A lone glutamate stands out on a helix that otherwise offers a binder only nonpolar side chains. It belongs to our target, a DUF2007 domain-containing protein from a Candidatus Nealsonbacteria bacterium.

The target sequence: MKSKDYILLITISEAEARMIQELLKKQEIPSELHPSPMADVLAGQAVHGNLLYQVRVPKESLEKAKKLLNLNEPSK

The starting antibody Fv: VH: EVQLVQSGAEVKEPGSSVKVSCKASGGHFVVYIISWVRQAPGQGLEWMGVIWAMSGITNYAQKFQGRVTITADESTTTVYMELSSLRSDDTALYYCARLRQYFESEDELSVALAPWGQGTLVTVSS VL: AIRMTQSPSSLSASVGDRVTITCRASQSIGSYLNWYQQKPGKAPKVLIYGASNLQSGVPSRFSGSGSGTDFTLTISRLQPEDFATYYCQQAYSSEYSFGGGTKVEIK

H: and L: mark the antibody's heavy and light chains, each numbered sequentially, and unprefixed residues belong to the target. All structures here are predicted, and every outcome is computed from them rather than measured.

What does S to L at position L:94 do, where serine grazes A43 and G44? It is predicted to be tolerated. Leucine rests on A43, but H:W52 loses I12 and S13, perhaps offsetting the gain. We keep the starting sequence as the working design.

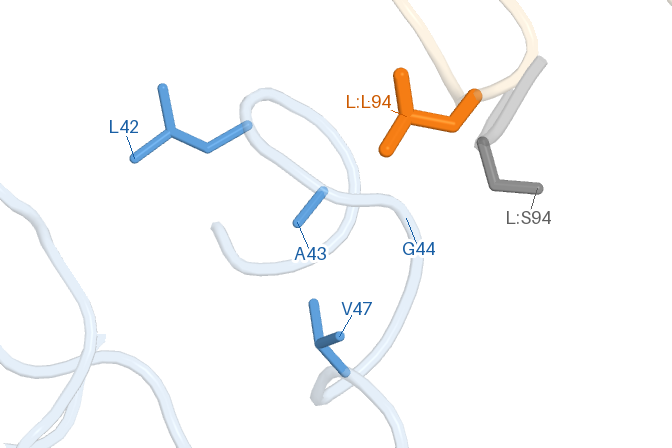
S to L at L:94 beside L42, A43, G44 and V47, with the old side chain gray, the new one orange and target residues blue. Dashes in these pictures mark polar contacts in a single prediction; the text goes by what most predictions agree on, which may be fewer bonds.

How about Y to F at position L:32, whose ring lies against V41? Predicted binding is about the same. The ring now meets A43, and the hydroxyl seems dispensable. Tyrosine stays.

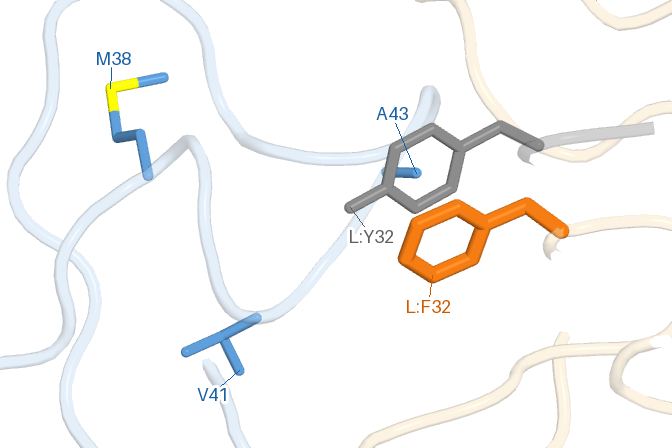
Y to F at L:32, with M38, V41 and A43.

Does V to A at position H:50 matter, when valine just brushes A43 and G44? It is expected to leave affinity much as it is. Alanine still skims G44, suggesting a peripheral position, and we retain valine.

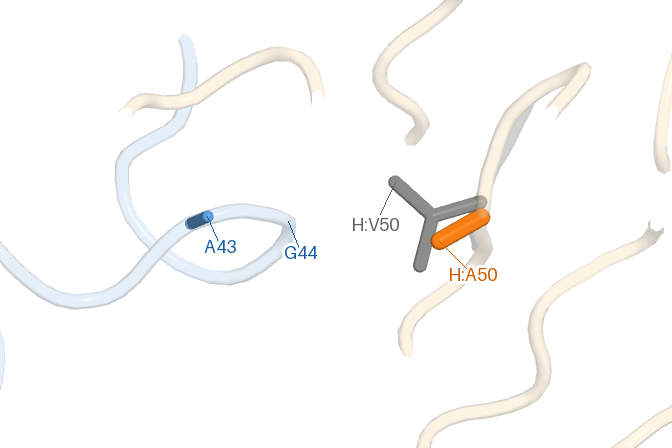
V to A at H:50, near A43 and G44.

What about G to S at position H:26, in faint contact with N70? This is predicted to be neutral and is not adopted. Serine hydrogen-bonds to N70, while H:S55 loses its backbone bond to E16, so the changes may cancel.

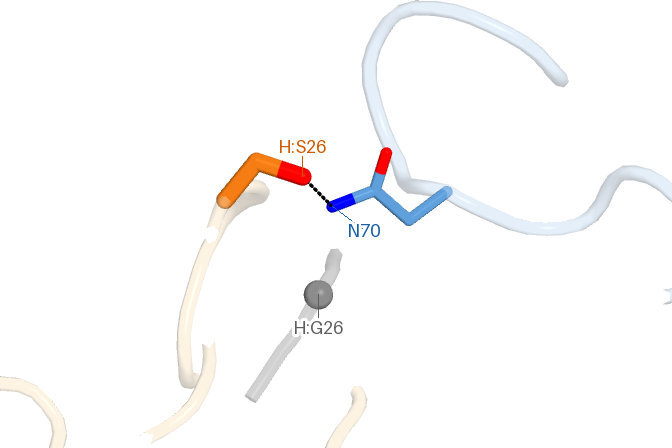
G to S at H:26, beside N70.

What if we combine G to Q at position H:26, S to P at H:55 and Q to F at H:101? The glycine grazes N70, the serine hydrogen-bonds to E16, and the glutamine bonds to the T11 backbone. The mutant is predicted to bind worse and is dropped. It has no reliable pose; removing hydrogen-bond donors at H:55 and H:101 is a plausible cause, though no substitution is isolated.

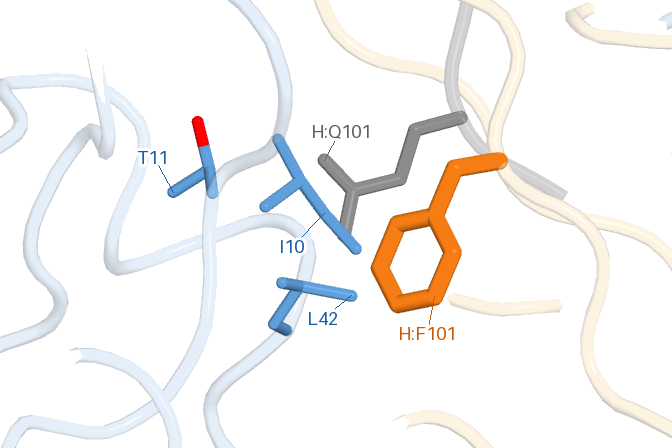
Q to F at H:101, with I10, T11 and L42.

How do H to Y at position H:28 and W to F at H:52 fare together? Histidine touches L23 and L69; tryptophan covers I12, S13, L42, Q45 and L52 and bonds to the A43 backbone. The pair is predicted to be advantageous and enters the working design. Tyrosine adds L68, phenylalanine keeps I12, L42 and L52, and H:I33 reaches I12. Both rings probably suit these nonpolar patches, but we cannot divide the credit.

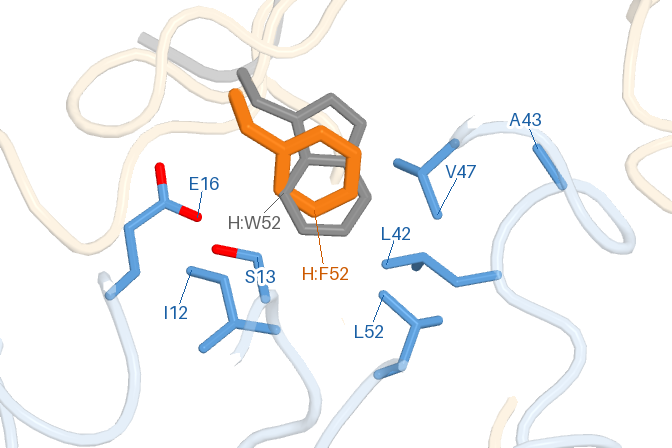
W to F at H:52, among I12, S13, E16, L42, A43, V47 and L52.

What follows from F to D at position H:52, against I12, L42 and L52, with Y to D at L:92, which skims V41? The mutant is predicted to bind far worse, and we discard it. No dependable pose emerges. Burying a carboxylate among hydrophobic residues is likely costly, although either substitution could contribute.

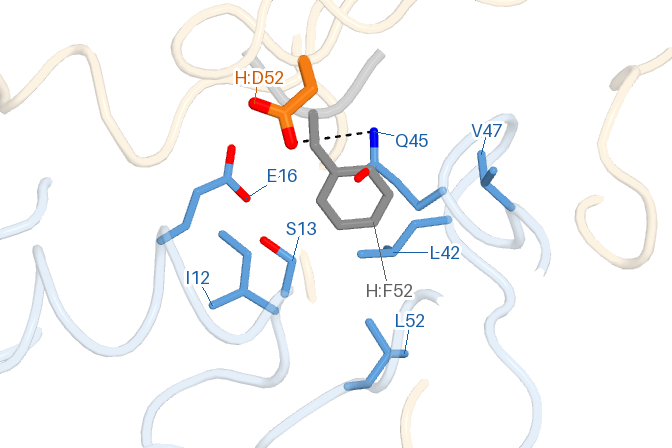
F to D at H:52, with I12, S13, E16, L42, Q45, V47 and L52.

What happens with M to N at position H:54, where methionine lies along E16 and M19? This is expected to reduce affinity, so methionine remains. Asparagine touches E16 but loses the backbone hydrogen bond to it, and is probably too short and polar to cover M19.

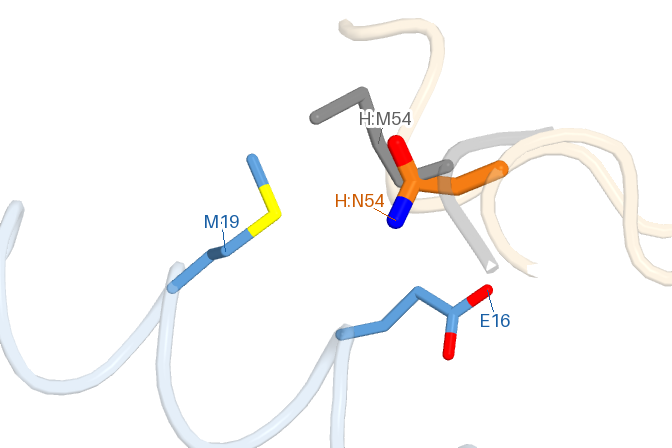
M to N at H:54, beside E16 and M19.

What of V to F at position H:31, F to N at H:52 and R to H at H:100? Valine nestles among I10, I20, L69 and L71, phenylalanine occupies the I12 patch, and arginine touches E73 and bonds to the L71 backbone. The set is predicted to be severely damaging and is rejected. Without a trustworthy pose, crowding at H:31 and lost hydrophobic contact at H:52 are only guesses.

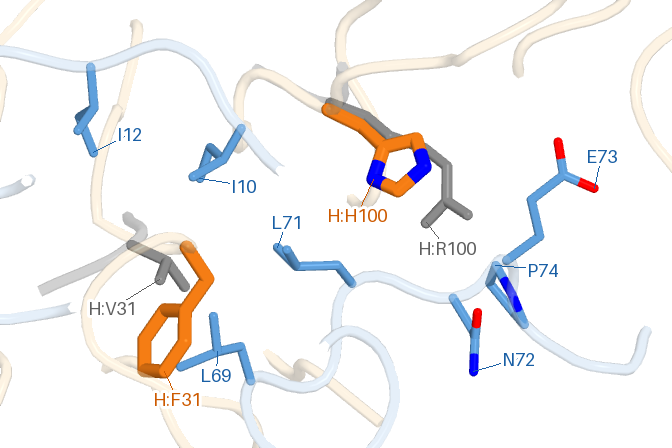
V to F at H:31 and R to H at H:100, overlaid on the working design's pose, with I10, I12, L69 and L71 through P74.

How does the interface take I to M at position H:33, I to H at H:57 and T to Q at H:58? The first isoleucine meets I12, the second V47 and N50, and threonine grazes A46. Predicted binding is worse, and we keep none of them. The pose is too uncertain for contacts to explain why.

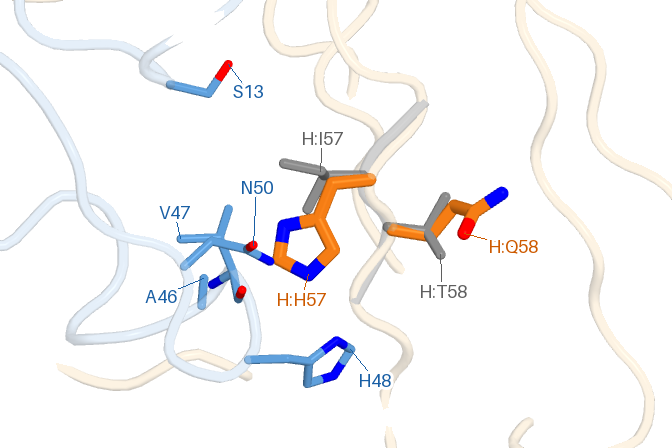
I to H at H:57 and T to Q at H:58, overlaid on the working design's pose, with S13, A46, V47, H48 and N50.

And F to R at position H:52, R to D at H:98 and Y to A at L:32? The old residues touch the I12 patch, N70 (faintly) and V41, respectively. The mutant is expected to have reduced affinity and is set aside. The new arginine bonds to S13 and forms a salt bridge with D40, while the other two make no lasting contact. Polar bonds may not repay the lost nonpolar surface.

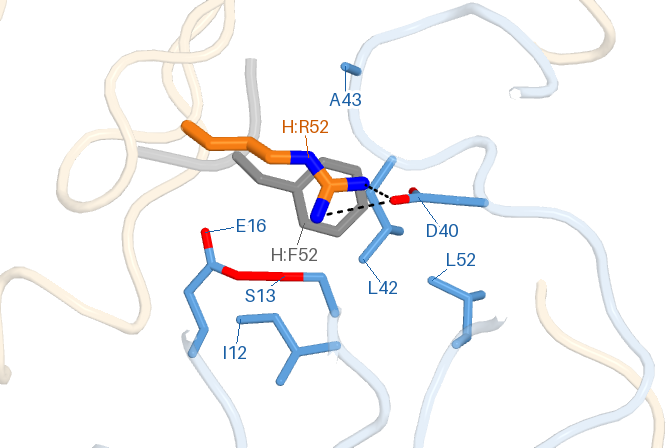
F to R at H:52, with I12, S13, E16, D40, L42, A43 and L52.

What about Y to K at position L:96, which touches A43 and bonds to its backbone? It is predicted to be tolerated, without displacing the working design. Lysine bonds to the V41 backbone instead, apparently a fair exchange.

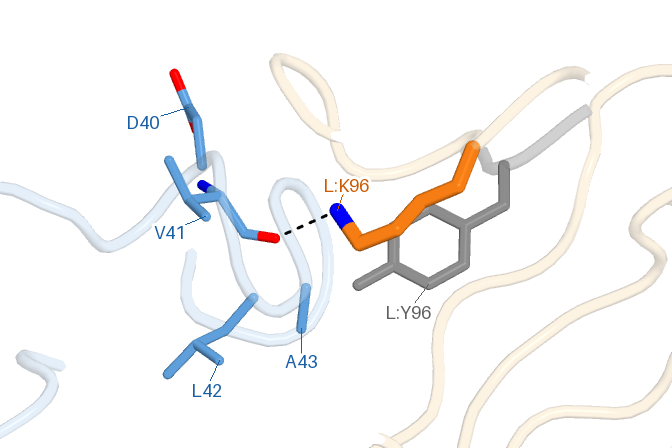
Y to K at L:96, near D40, V41, L42 and A43.

What does I to G at position H:57 do, where isoleucine leans on V47 and N50? It is predicted to be damaging, and isoleucine stays. Glycine only brushes H48, presumably leaving this loop unsupported.

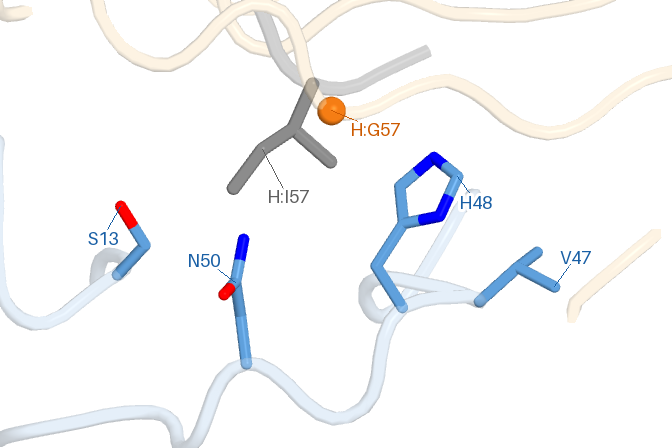
I to G at H:57, with S13, V47, H48 and N50.

How does R to Y at position H:100 fare, given arginine's contact with E73 and bond to the L71 backbone? It is expected to enhance affinity, and we carry it forward. Tyrosine lies along L71, N72, E73 and P74, bonding to the backbones of L71 and E73. A broad ring that also hydrogen-bonds seems to suit this tail better than arginine, despite the nearby acid.

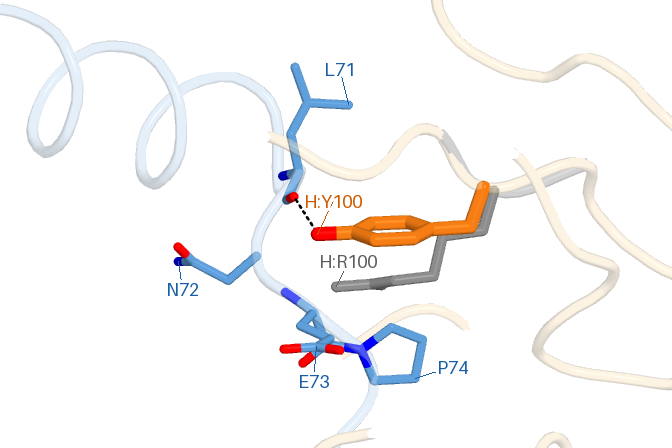
R to Y at H:100, along L71, N72, E73 and P74.

Does E to Y at position H:108 matter, where glutamate grazes L8? The prediction hardly moves, so glutamate stays. Tyrosine finds no steady partner, suggesting that this position contributes little.

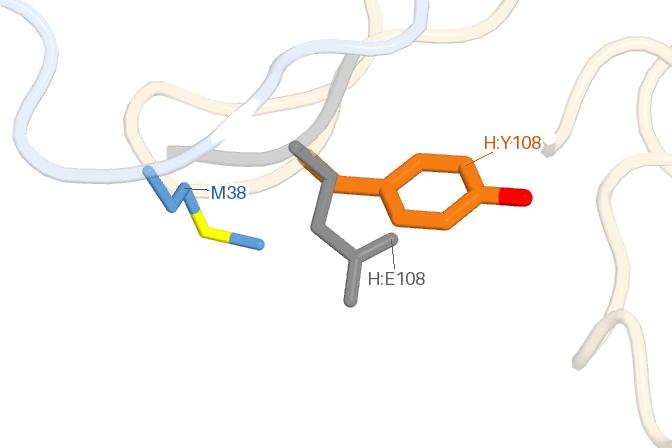
E to Y at H:108, with M38.

What comes of I to Y at position H:57, now against N50, with S to H at L:56, against E73? The pair is predicted to bind worse and is not kept. Tyrosine meets Q45 and bonds to the G44 backbone, histidine retains E73, and H:N59 loses H48. The ring may disturb the fit against this loop, though its effect is not isolated.

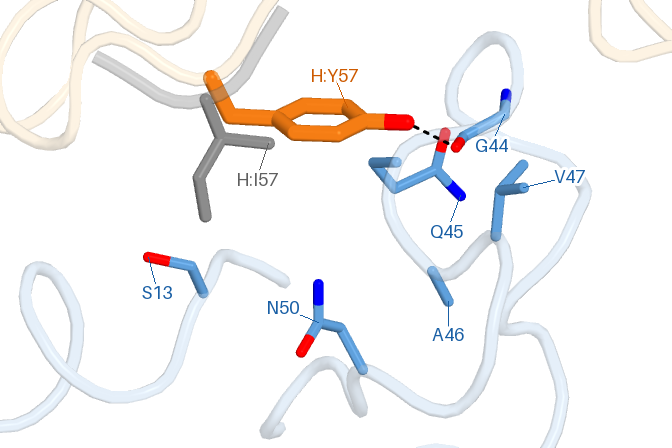
I to Y at H:57, with S13, G44, Q45, A46, V47 and N50.

What about R to K at position H:98, L to K at H:109 and S to R at L:56? Arginine skims N70 and P74, leucine touches V41 and L42, and serine meets E73. Together they are predicted to be advantageous, and all join the working design. H:K98 makes no steady contact, H:K109 lies against L8 and bonds to the L9 backbone, and L:R56 hydrogen-bonds with E73. These bonds may anchor both strand and tail, even as H:E106 loses its salt bridge to R56.

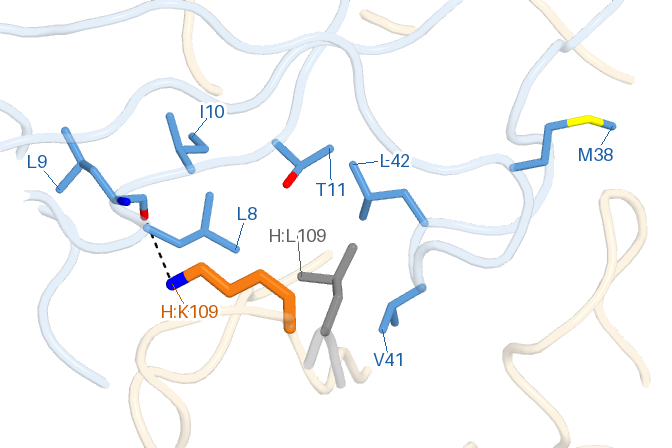
L to K at H:109, with L8 through T11, M38, V41 and L42.

What if we make K to L at position H:109 alone, where lysine engages L8 and L9? The reversal is expected to reduce affinity, so lysine stays. Leucine settles on T11 and L42, and its side chain cannot hydrogen-bond to the strand. Lysine therefore appears to contribute in its own right.

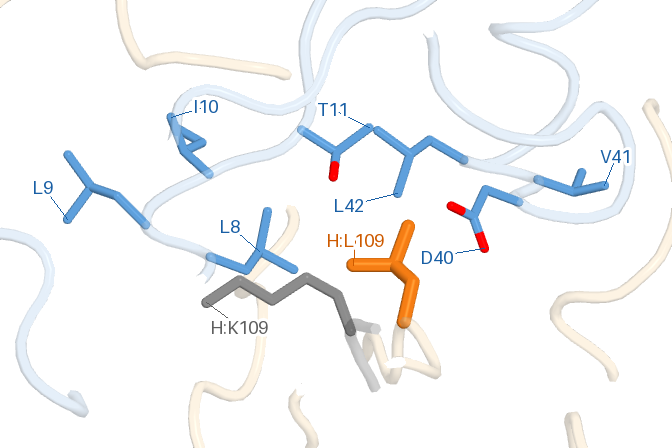
K to L at H:109, with L8 through T11, D40, V41 and L42.

The best design overall carries H:Y28, H:F52, H:K98, H:Y100, H:K109 and L:R56. It is predicted to bind far better than the start, with moderate confidence in the modelled interface.

Its sequence: VH: EVQLVQSGAEVKEPGSSVKVSCKASGGYFVVYIISWVRQAPGQGLEWMGVIFAMSGITNYAQKFQGRVTITADESTTTVYMELSSLRSDDTALYYCAKLYQYFESEDEKSVALAPWGQGTLVTVSS VL: AIRMTQSPSSLSASVGDRVTITCRASQSIGSYLNWYQQKPGKAPKVLIYGASNLQRGVPSRFSGSGSGTDFTLTISRLQPEDFATYYCQQAYSSEYSFGGGTKVEIK

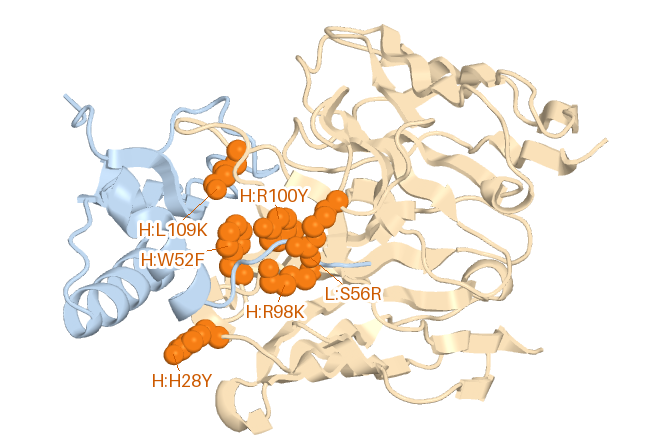
The final complex, with the target pale blue, the binder pale orange and side chains that differ from the start as orange spheres.

So what does this target want? The predictions favor a nonpolar center: phenylalanine at H:52 over I12 and L52, methionine at H:54 along E16 and M19, and isoleucine at H:57 by N50. Tyrosine at H:28, adopted alongside H:F52, covers L23 and L69, while H:V31 and H:F103 meet the hydrophobic surface around L71.

Around that center, they favor hydrogen bonds to exposed backbone, from lysine at H:109 to L9 and from tyrosine at H:100 to L71 and E73. The model also has H:S55 bonding to E16, H:Q101 to T11 and L:R56 to E73, though none is tested alone.

The predictions disfavor asparagine at H:54, glycine at H:57 and leucine at H:109. Polar or charged residues at H:52 and rings at H:57 also look risky, but appear only in combined mutants. Lightly engaged positions such as H:50, H:108 and L:94 offer no predicted gain from the substitutions tried.